Biochemist: The target is an anti-sigma factor antagonist from Streptosporangiaceae: MRLIDYGGIATFSASTGLSGDVVIVRLSGELDMATAPRLHAQIAEATRLISPPLLVIDVQHLDFCDSSGLNLMVKTLHEVQREGGRLVLSGVHGRFARLLQVTRLDRTLRSYPGVEAAAAELGGAGG

The starting minibinder is: PNLIARVIGDLLEPLRNDPVTDGETRFALNLADMLYVPAIREARDAGDDDLERELRRQARENDEIRREFRRRMQ

Backbone model:
């Protein structure tokens, strides 16, 4: 059986939206060295007009994340915090939850059960 | 002093104290290696010469550990 390869990025996507002033980025597929630069650019574009940036990254449908993917998330959090903003996660479960626990990033990347709860937290607290 | 330096410390601590797999160890070492770059840059931008020097030392040590671990896992 032959797998179809679309340049090594075949299964990753990110969609962006807004809930008030809160940027929602919903991930699906695999976040790794091949896909992290694209996600970084999408987040930068989605938050360009929001100051301070308020960001939810929804990982409910993220199937895979390696160290390059977590590196991107830490760097994005750092960039957001430098601008006085906030970044939280939603939909953390399964293997991704284990990776956050092992790296102790669950202490730093706050998570909420769903996008609605995460957006409410950022919108209500940040005004 | 900053978020990234604190994250590096937190992610490496379990490797000494908790039951983690070889894959999880490799993951944490790789992540730390990538994070030292922005951590060093932030220390330099803040003018914190002592922290910058220490982070560079730790990054070299982490790189040596990471390469040794990779050799043993071949």
């Amino acid at each position: 059986m032959r797998l179809i390869d679309y340049g090594g990025i075949a299964t990753f996507s990110a969609s962006t939206g807004l809930s008030g002033d809160v940027v929602i980025v919903r991930l699906s597929g695999e976040l790794d060295m091949a896909t992290a630069p694209r996600l970084h650019a999408q987040i930068a574009e989605a938050t360009r007009l929001i100051s301070p940036p308020l960001l939810v990254i929804d990982v409910q449908h993220l199937d895979f994340c390696d160290s390059s993917g977590l590196n991107l998330m830490v760097k994005t959090l750092h960039e957001v915090q430098r601008e006085g903003g906030r970044l939280v996660l939603s939909g953390v479960h399964g293997r991704f939850a284990r990776l956050l626990q092992v790296t102790r990033l669950d202490r730093t990347l706050r998570s909420y059960p769903g996008v609605e709860a995460a957006a409410a937290e950022l919108g209500g607290a940040g005004g | 002093p900053n978020l990234i330096a604190r994250v590096i410390g937190d992610l490496l601590e379990p490797l000494r104290n908790d039951p983690v797999t070889d894959g999880e160890t490799r993951f944490a070492l790789n992540l730390a290696d990538m994070l030292y770059v922005p951590a060093i840059r932030e220390a330099r931008d803040a003018g914190d010469d002592d922290l910058e020097r220490e982070l560079r030392r730790q990054a070299r040590e982490n790189d040596e550990i990471r390469r040794e671990f990779r050799r043993r896992m071949q």

Structural biologist: Every structure and binding effect here is a computed prediction, not a measurement.

Biochemist: Does the mutant with L to K at binder position 3 bind less well than the starting design?

Structural biologist: Yes, it is predicted to bind far less well. L3, in the binder's first helix, rests against target L77 and H78, and with lysine the binder cannot be placed reliably. That patch probably needs a hydrophobic partner. The starting design remains the baseline.

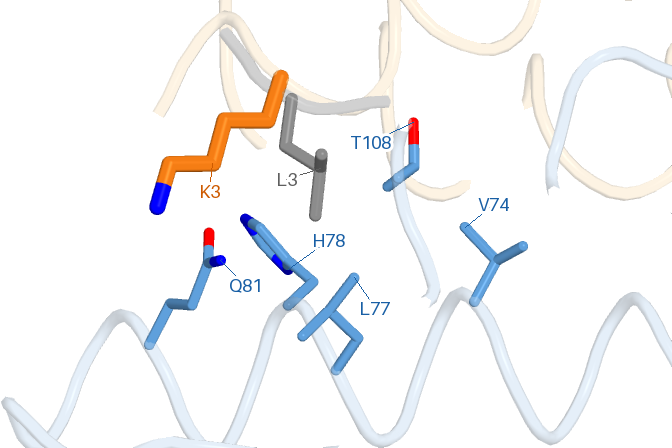
L to K at position 3, overlaid on the starting pose near target L77 and H78, with the old side chain gray, the new one orange and target residues blue. These views use one predicted model apiece and draw its polar contacts as dashes; the text counts only contacts that most of the models share.

Biochemist: Should P to E at position 19 go into affinity maturation?

Structural biologist: Yes, it is predicted to boost binding. The loop proline only grazes target R98, whereas glutamate forms a salt bridge with target R104. Binder D18 loses its own bridge to that arginine, and binder V7 loses contact with target V74, so the new charge pair may not be the whole explanation. This mutant becomes the baseline.

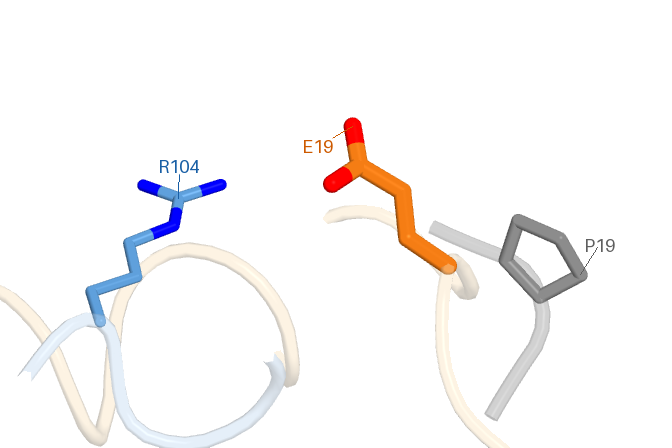
P to E at position 19, with target R104.

Biochemist: Does P to A at position 14 give better affinity than the baseline has?

Structural biologist: Yes, better predicted affinity. Both residues lie against target R104, but contacts appear elsewhere: binder E13, V20 and L31 now meet target R104, V102 and T103, respectively. Alanine restores a backbone hydrogen-bond donor, which may let the first helix settle more favorably. The swap is carried forward.

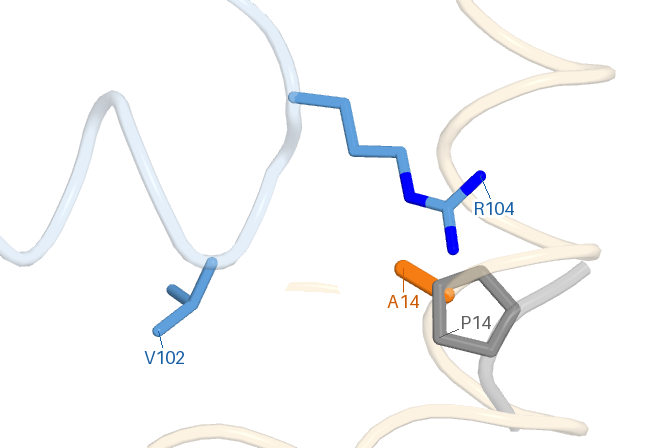
P to A at position 14, with target V102 and R104.

Biochemist: Is E to D at position 42 a favorable change?

Structural biologist: It is predicted to be neutral. E42, in the binder's second helix, hydrogen-bonds to target H78 and forms a salt bridge with target R82. The shorter aspartate keeps the charge but holds neither contact, which suggests those particular bonds are dispensable. The baseline keeps glutamate.

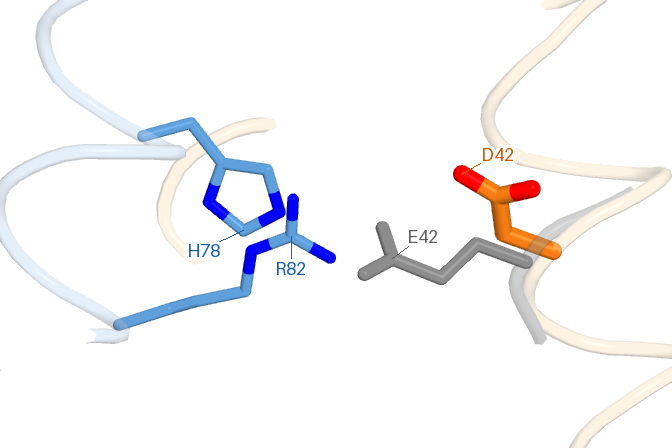
E to D at position 42, with target H78 and R82.

Biochemist: Does E to L at position 54 improve complementarity with the target?

Structural biologist: No, modeled binding is essentially unchanged. This position is in the binder's third helix, and neither side chain makes lasting contact with the target, so leucine presumably has nothing there to cover. The swap is left out.

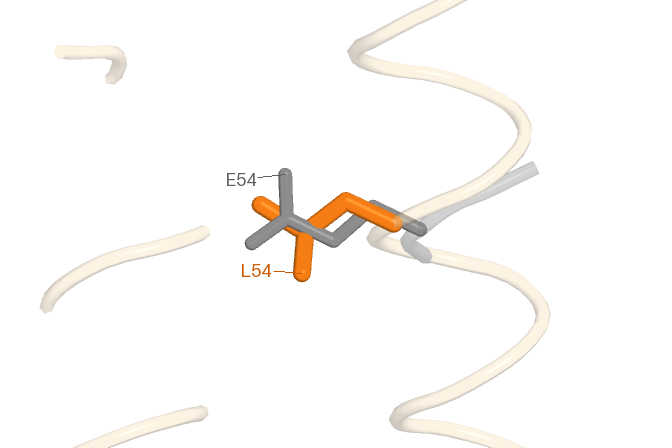
E to L at position 54, with no target residue close enough to draw.

Biochemist: Does the mutant with R to M at position 6 bind less well than the baseline?

Structural biologist: No, it is expected to bind about as well. Neither residue at this first-helix position engages the target consistently in this comparison, which may be why removing the charge matters little. Arginine stays.

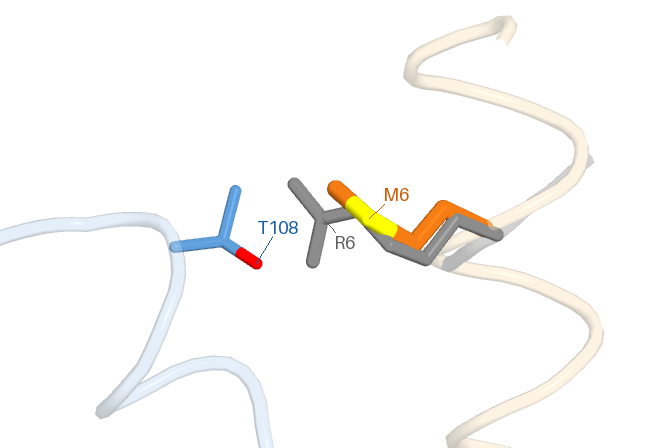
R to M at position 6, with target T108.

Biochemist: Should M to T at position 34 be taken forward?

Structural biologist: No, it is predicted to undermine binding. From the second helix, methionine stretches across target S67, S68 and N71. Threonine reaches only N71, although it adds hydrogen bonds there. A short, branched side chain probably covers too little of this surface.

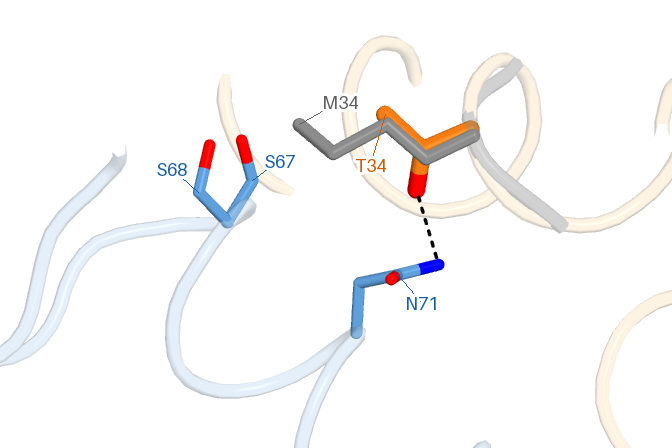
M to T at position 34, with target S67, S68 and N71.

Biochemist: Does E to M at position 42 give better affinity?

Structural biologist: No, poorer computed affinity. Methionine leans on target H78 but gives up the hydrogen bond to it and the salt bridge with target R82. Aspartate loses those bonds without a penalty, so I infer that a negative charge near this basic patch helps even without steady contact. Glutamate stays.

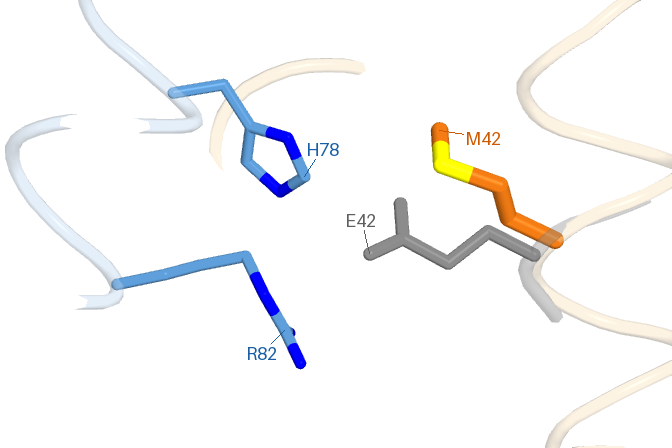
E to M at position 42, with target H78 and R82.

Biochemist: Could you say whether L to S at position 3 is favorable?

Structural biologist: It is strongly unfavorable in the predictions. Where leucine sits against target L77 and H78, serine merely brushes H78. Since both a long charged residue and a small polar one fare badly, hydrophobic bulk seems to be what matters, and the baseline keeps it.

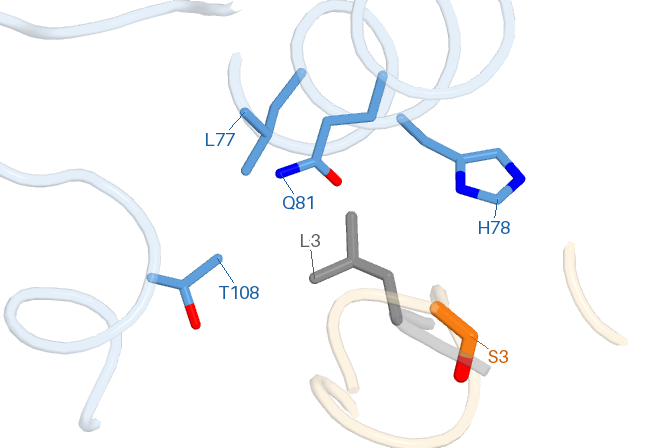
L to S at position 3, with target L77, H78, Q81 and T108.

Biochemist: Does M to Q at position 34 improve the fit at the interface?

Structural biologist: No, predicted binding is about the same. Glutamine still lies against target N71, and it hydrogen-bonds to target S67 and S68, which methionine simply covers. Together with the threonine result, this suggests that reach matters more than hydrophobicity on this polar patch. Methionine remains.

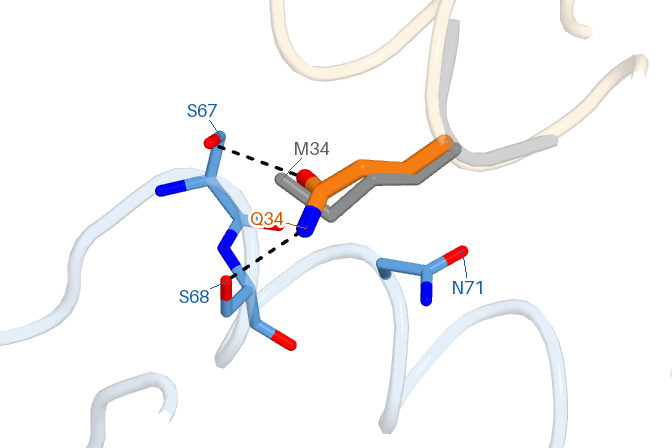
M to Q at position 34, with target S67, S68 and N71.

Biochemist: Does the mutant with L to Y at position 35 bind less well?

Structural biologist: Yes, far less well by prediction. This second-helix leucine contacts target V74, and the tyrosine mutant has no dependable bound arrangement. The larger ring and its hydroxyl may not fit against the valine, though there are no reliable new contacts to show that. The swap is dropped.

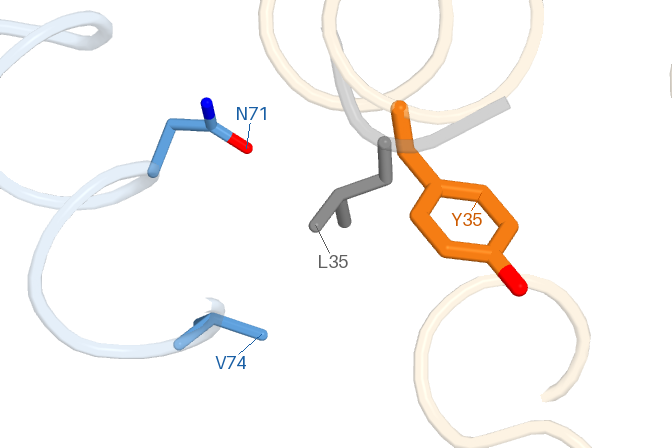
L to Y at position 35, with target N71 and V74.

Biochemist: Should E to R at position 13 go into affinity maturation?

Structural biologist: It is optional, as computed binding seems unaffected. Binder E13, in the first helix, lies alongside target R104 and forms a salt bridge with it. Arginine instead puts two positive charges close together. The contacts don't explain why that is tolerated. The baseline is unchanged.

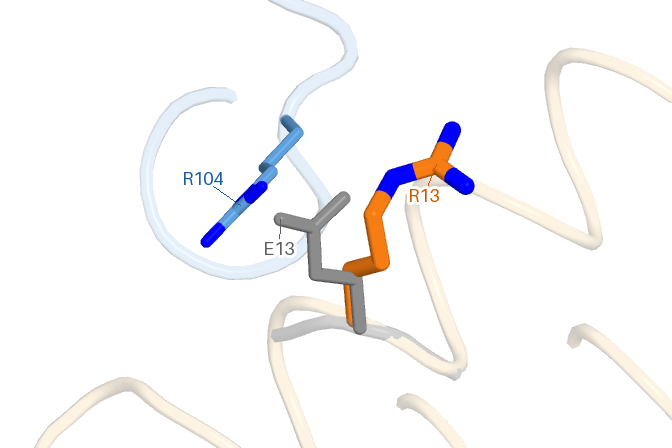
E to R at position 13, with target R104.

Biochemist: Does L to S at position 31 raise affinity above the baseline's?

Structural biologist: No, predicted affinity is much poorer. This second-helix leucine nestles among target L70, N71 and T103, while serine only skims target S67 and L70. Binder A14 gains a contact with target T103, but that apparently cannot offset the lost nonpolar packing. Leucine stays.

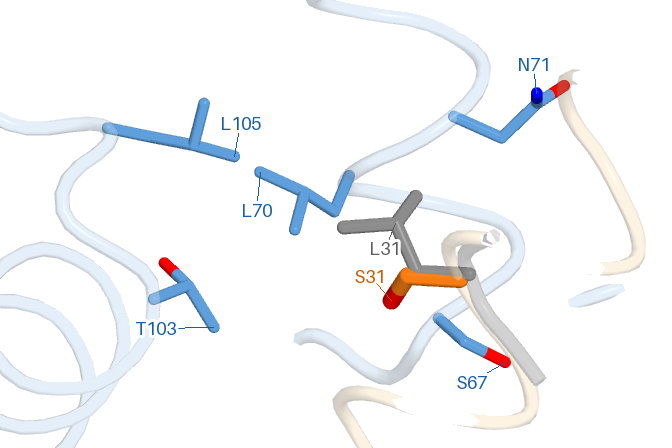
L to S at position 31, with target S67, L70, N71 and T103.

Biochemist: Is L to P at position 31 favorable for binding?

Structural biologist: No, it is predicted to be highly unfavorable. Leucine's contacts with target L70, N71 and T103 give way to a complex too uncertain to interpret. Proline probably distorts the helix as well as removing leucine's reach, and it is not adopted.

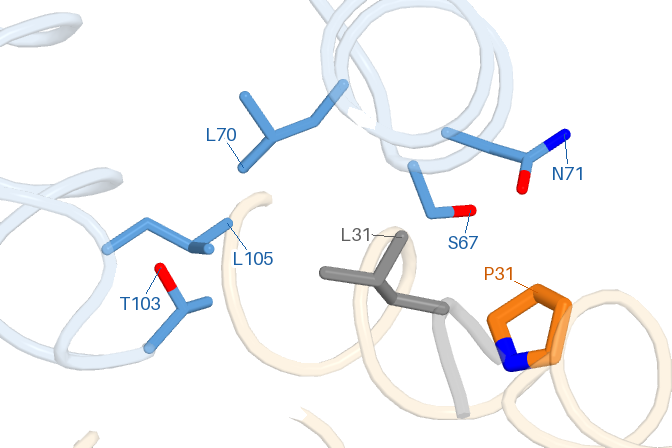
L to P at position 31, overlaid on the baseline pose near target L70, N71 and T103.

Biochemist: Does E to Q at position 13 improve complementarity?

Structural biologist: No, modeled binding stays about level. Glutamine remains against target R104 and trades the salt bridge for a hydrogen bond. With negative, neutral and positive residues faring alike, charge here appears unimportant. The baseline retains glutamate.

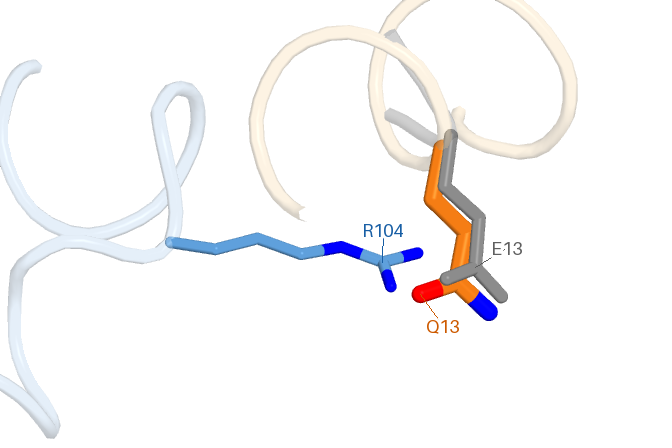
E to Q at position 13, with target R104.

Biochemist: Does the mutant with V to D at position 20 bind less well than the baseline?

Structural biologist: Yes, it is expected to bind far less well. Valine in this binder loop touches target V102. Aspartate makes no lasting target contact, and binder E13 also stops packing against target R104. A carboxylate is a poor partner for valine and may displace the loop, so the swap is rejected.

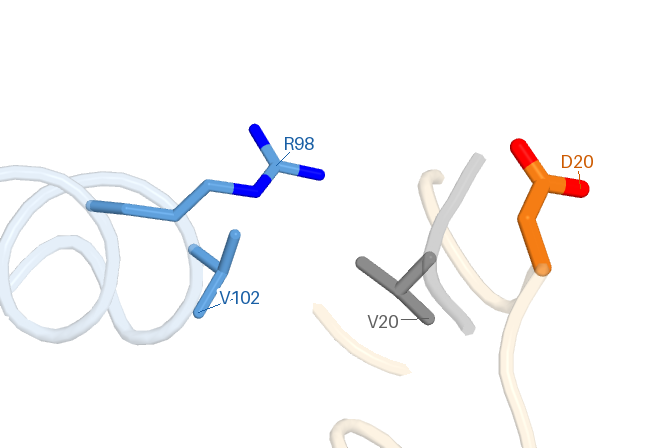
V to D at position 20, with target R98 and V102.

Biochemist: Should L to F at position 31 be carried forward?

Structural biologist: No, it is predicted to weaken binding severely. Phenylalanine keeps leucine's contacts with target L70, N71 and T103 and adds target V74 and L105, so the contacts alone don't explain the loss. The rigid ring may crowd a space suited to leucine. Touching more residues need not mean fitting better.

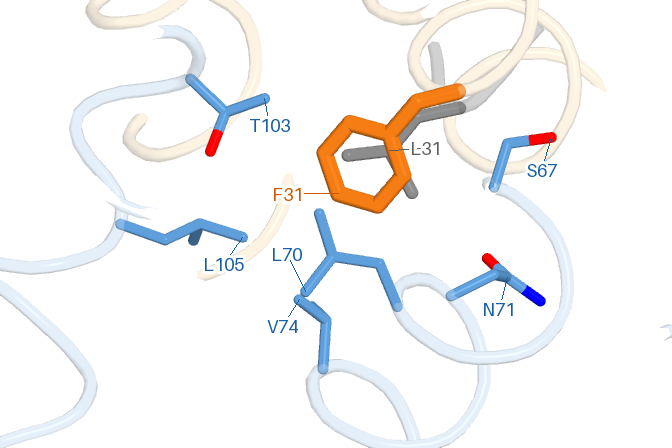
L to F at position 31, with target L70, N71, V74, T103 and L105.

Biochemist: Does V to I at position 20 give better affinity?

Structural biologist: No, about equal predicted affinity. Isoleucine meets target V102 more lightly than valine does, and binder L31 loses contact with target T103. Set beside aspartate, this suggests that staying nonpolar matters more than the exact packing. Valine is kept.

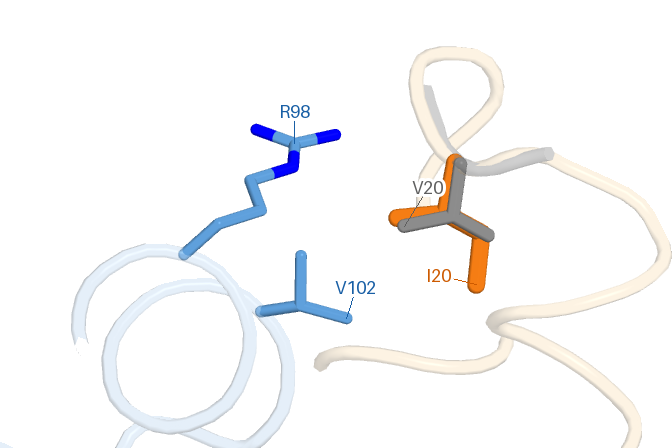
V to I at position 20, with target R98 and V102.

Biochemist: Is A to M at position 28 a favorable change?

Structural biologist: Yes, it is predicted to be favorable. Alanine in the second helix has no consistent target contact, whereas methionine reaches target V102. Binder L31 loses contact with target T103, but the added hydrophobic packing plausibly outweighs that. This mutant becomes the baseline.

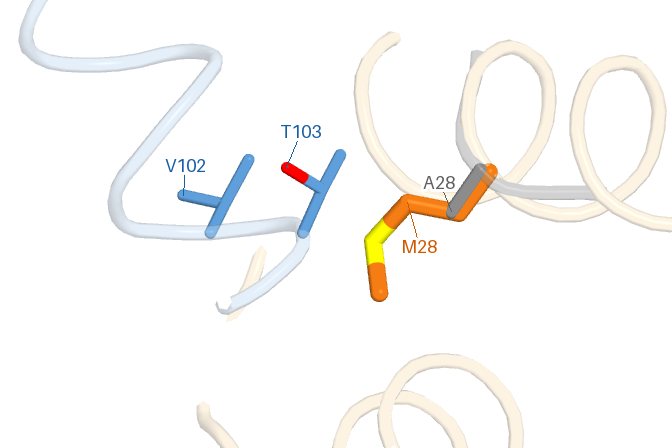
A to M at position 28, with target V102 and T103.

Biochemist: Which design is best overall?

Structural biologist: The one combining P to E at position 19, P to A at position 14 and A to M at position 28. It is predicted to bind far better than the start, with a confidently modeled interface. Its sequence is: PNLIARVIGDLLEALRNDEVTDGETRFMLNLADMLYVPAIREARDAGDDDLERELRRQARENDEIRREFRRRMQ

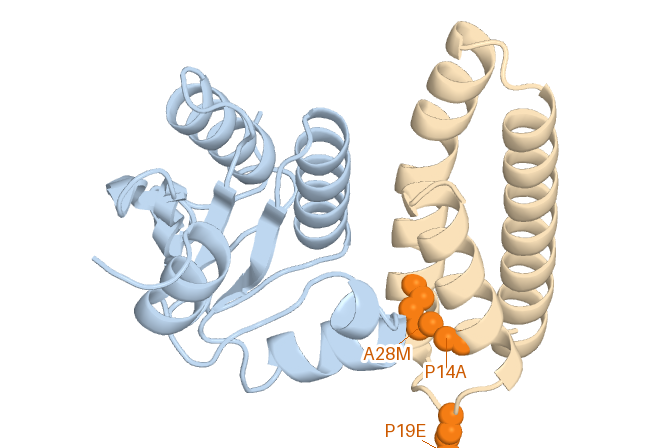
The whole final complex, with the target pale blue, the binder pale orange and side chains that differ from the start as orange spheres.

Biochemist: What does this target want from a binder?

Structural biologist: The predictions favor well-sized hydrophobic side chains along the binder's first two helices: L3 against target L77 and H78, L31 against target L70 and N71, and L35 against target V74. Around target V102, they favor valine or isoleucine at binder position 20 and methionine at 28. Position 34 suits a long side chain, methionine or glutamine, spanning target S67, S68 and N71. Binder I4, V7, L11 and F27 also lie in the interface, though no swap tests them.

Acidic binder residues face the target's arginines, but individual salt bridges seem negotiable. Position 42 does better with either acid than with methionine, while 13 tolerates even charge reversal. Alanine at 14 and glutamate at 19 are preferred to proline. In the final model, binder D18 pairs with target R104 again and binder E19 has no steady contact, so removing proline may itself be part of that gain.

The predictions argue against lysine or serine at binder position 3, aspartate at 20, serine or proline at 31 and threonine at 34. They also disfavor phenylalanine at 31 and tyrosine at 35, where leucine appears to fit better than a larger ring.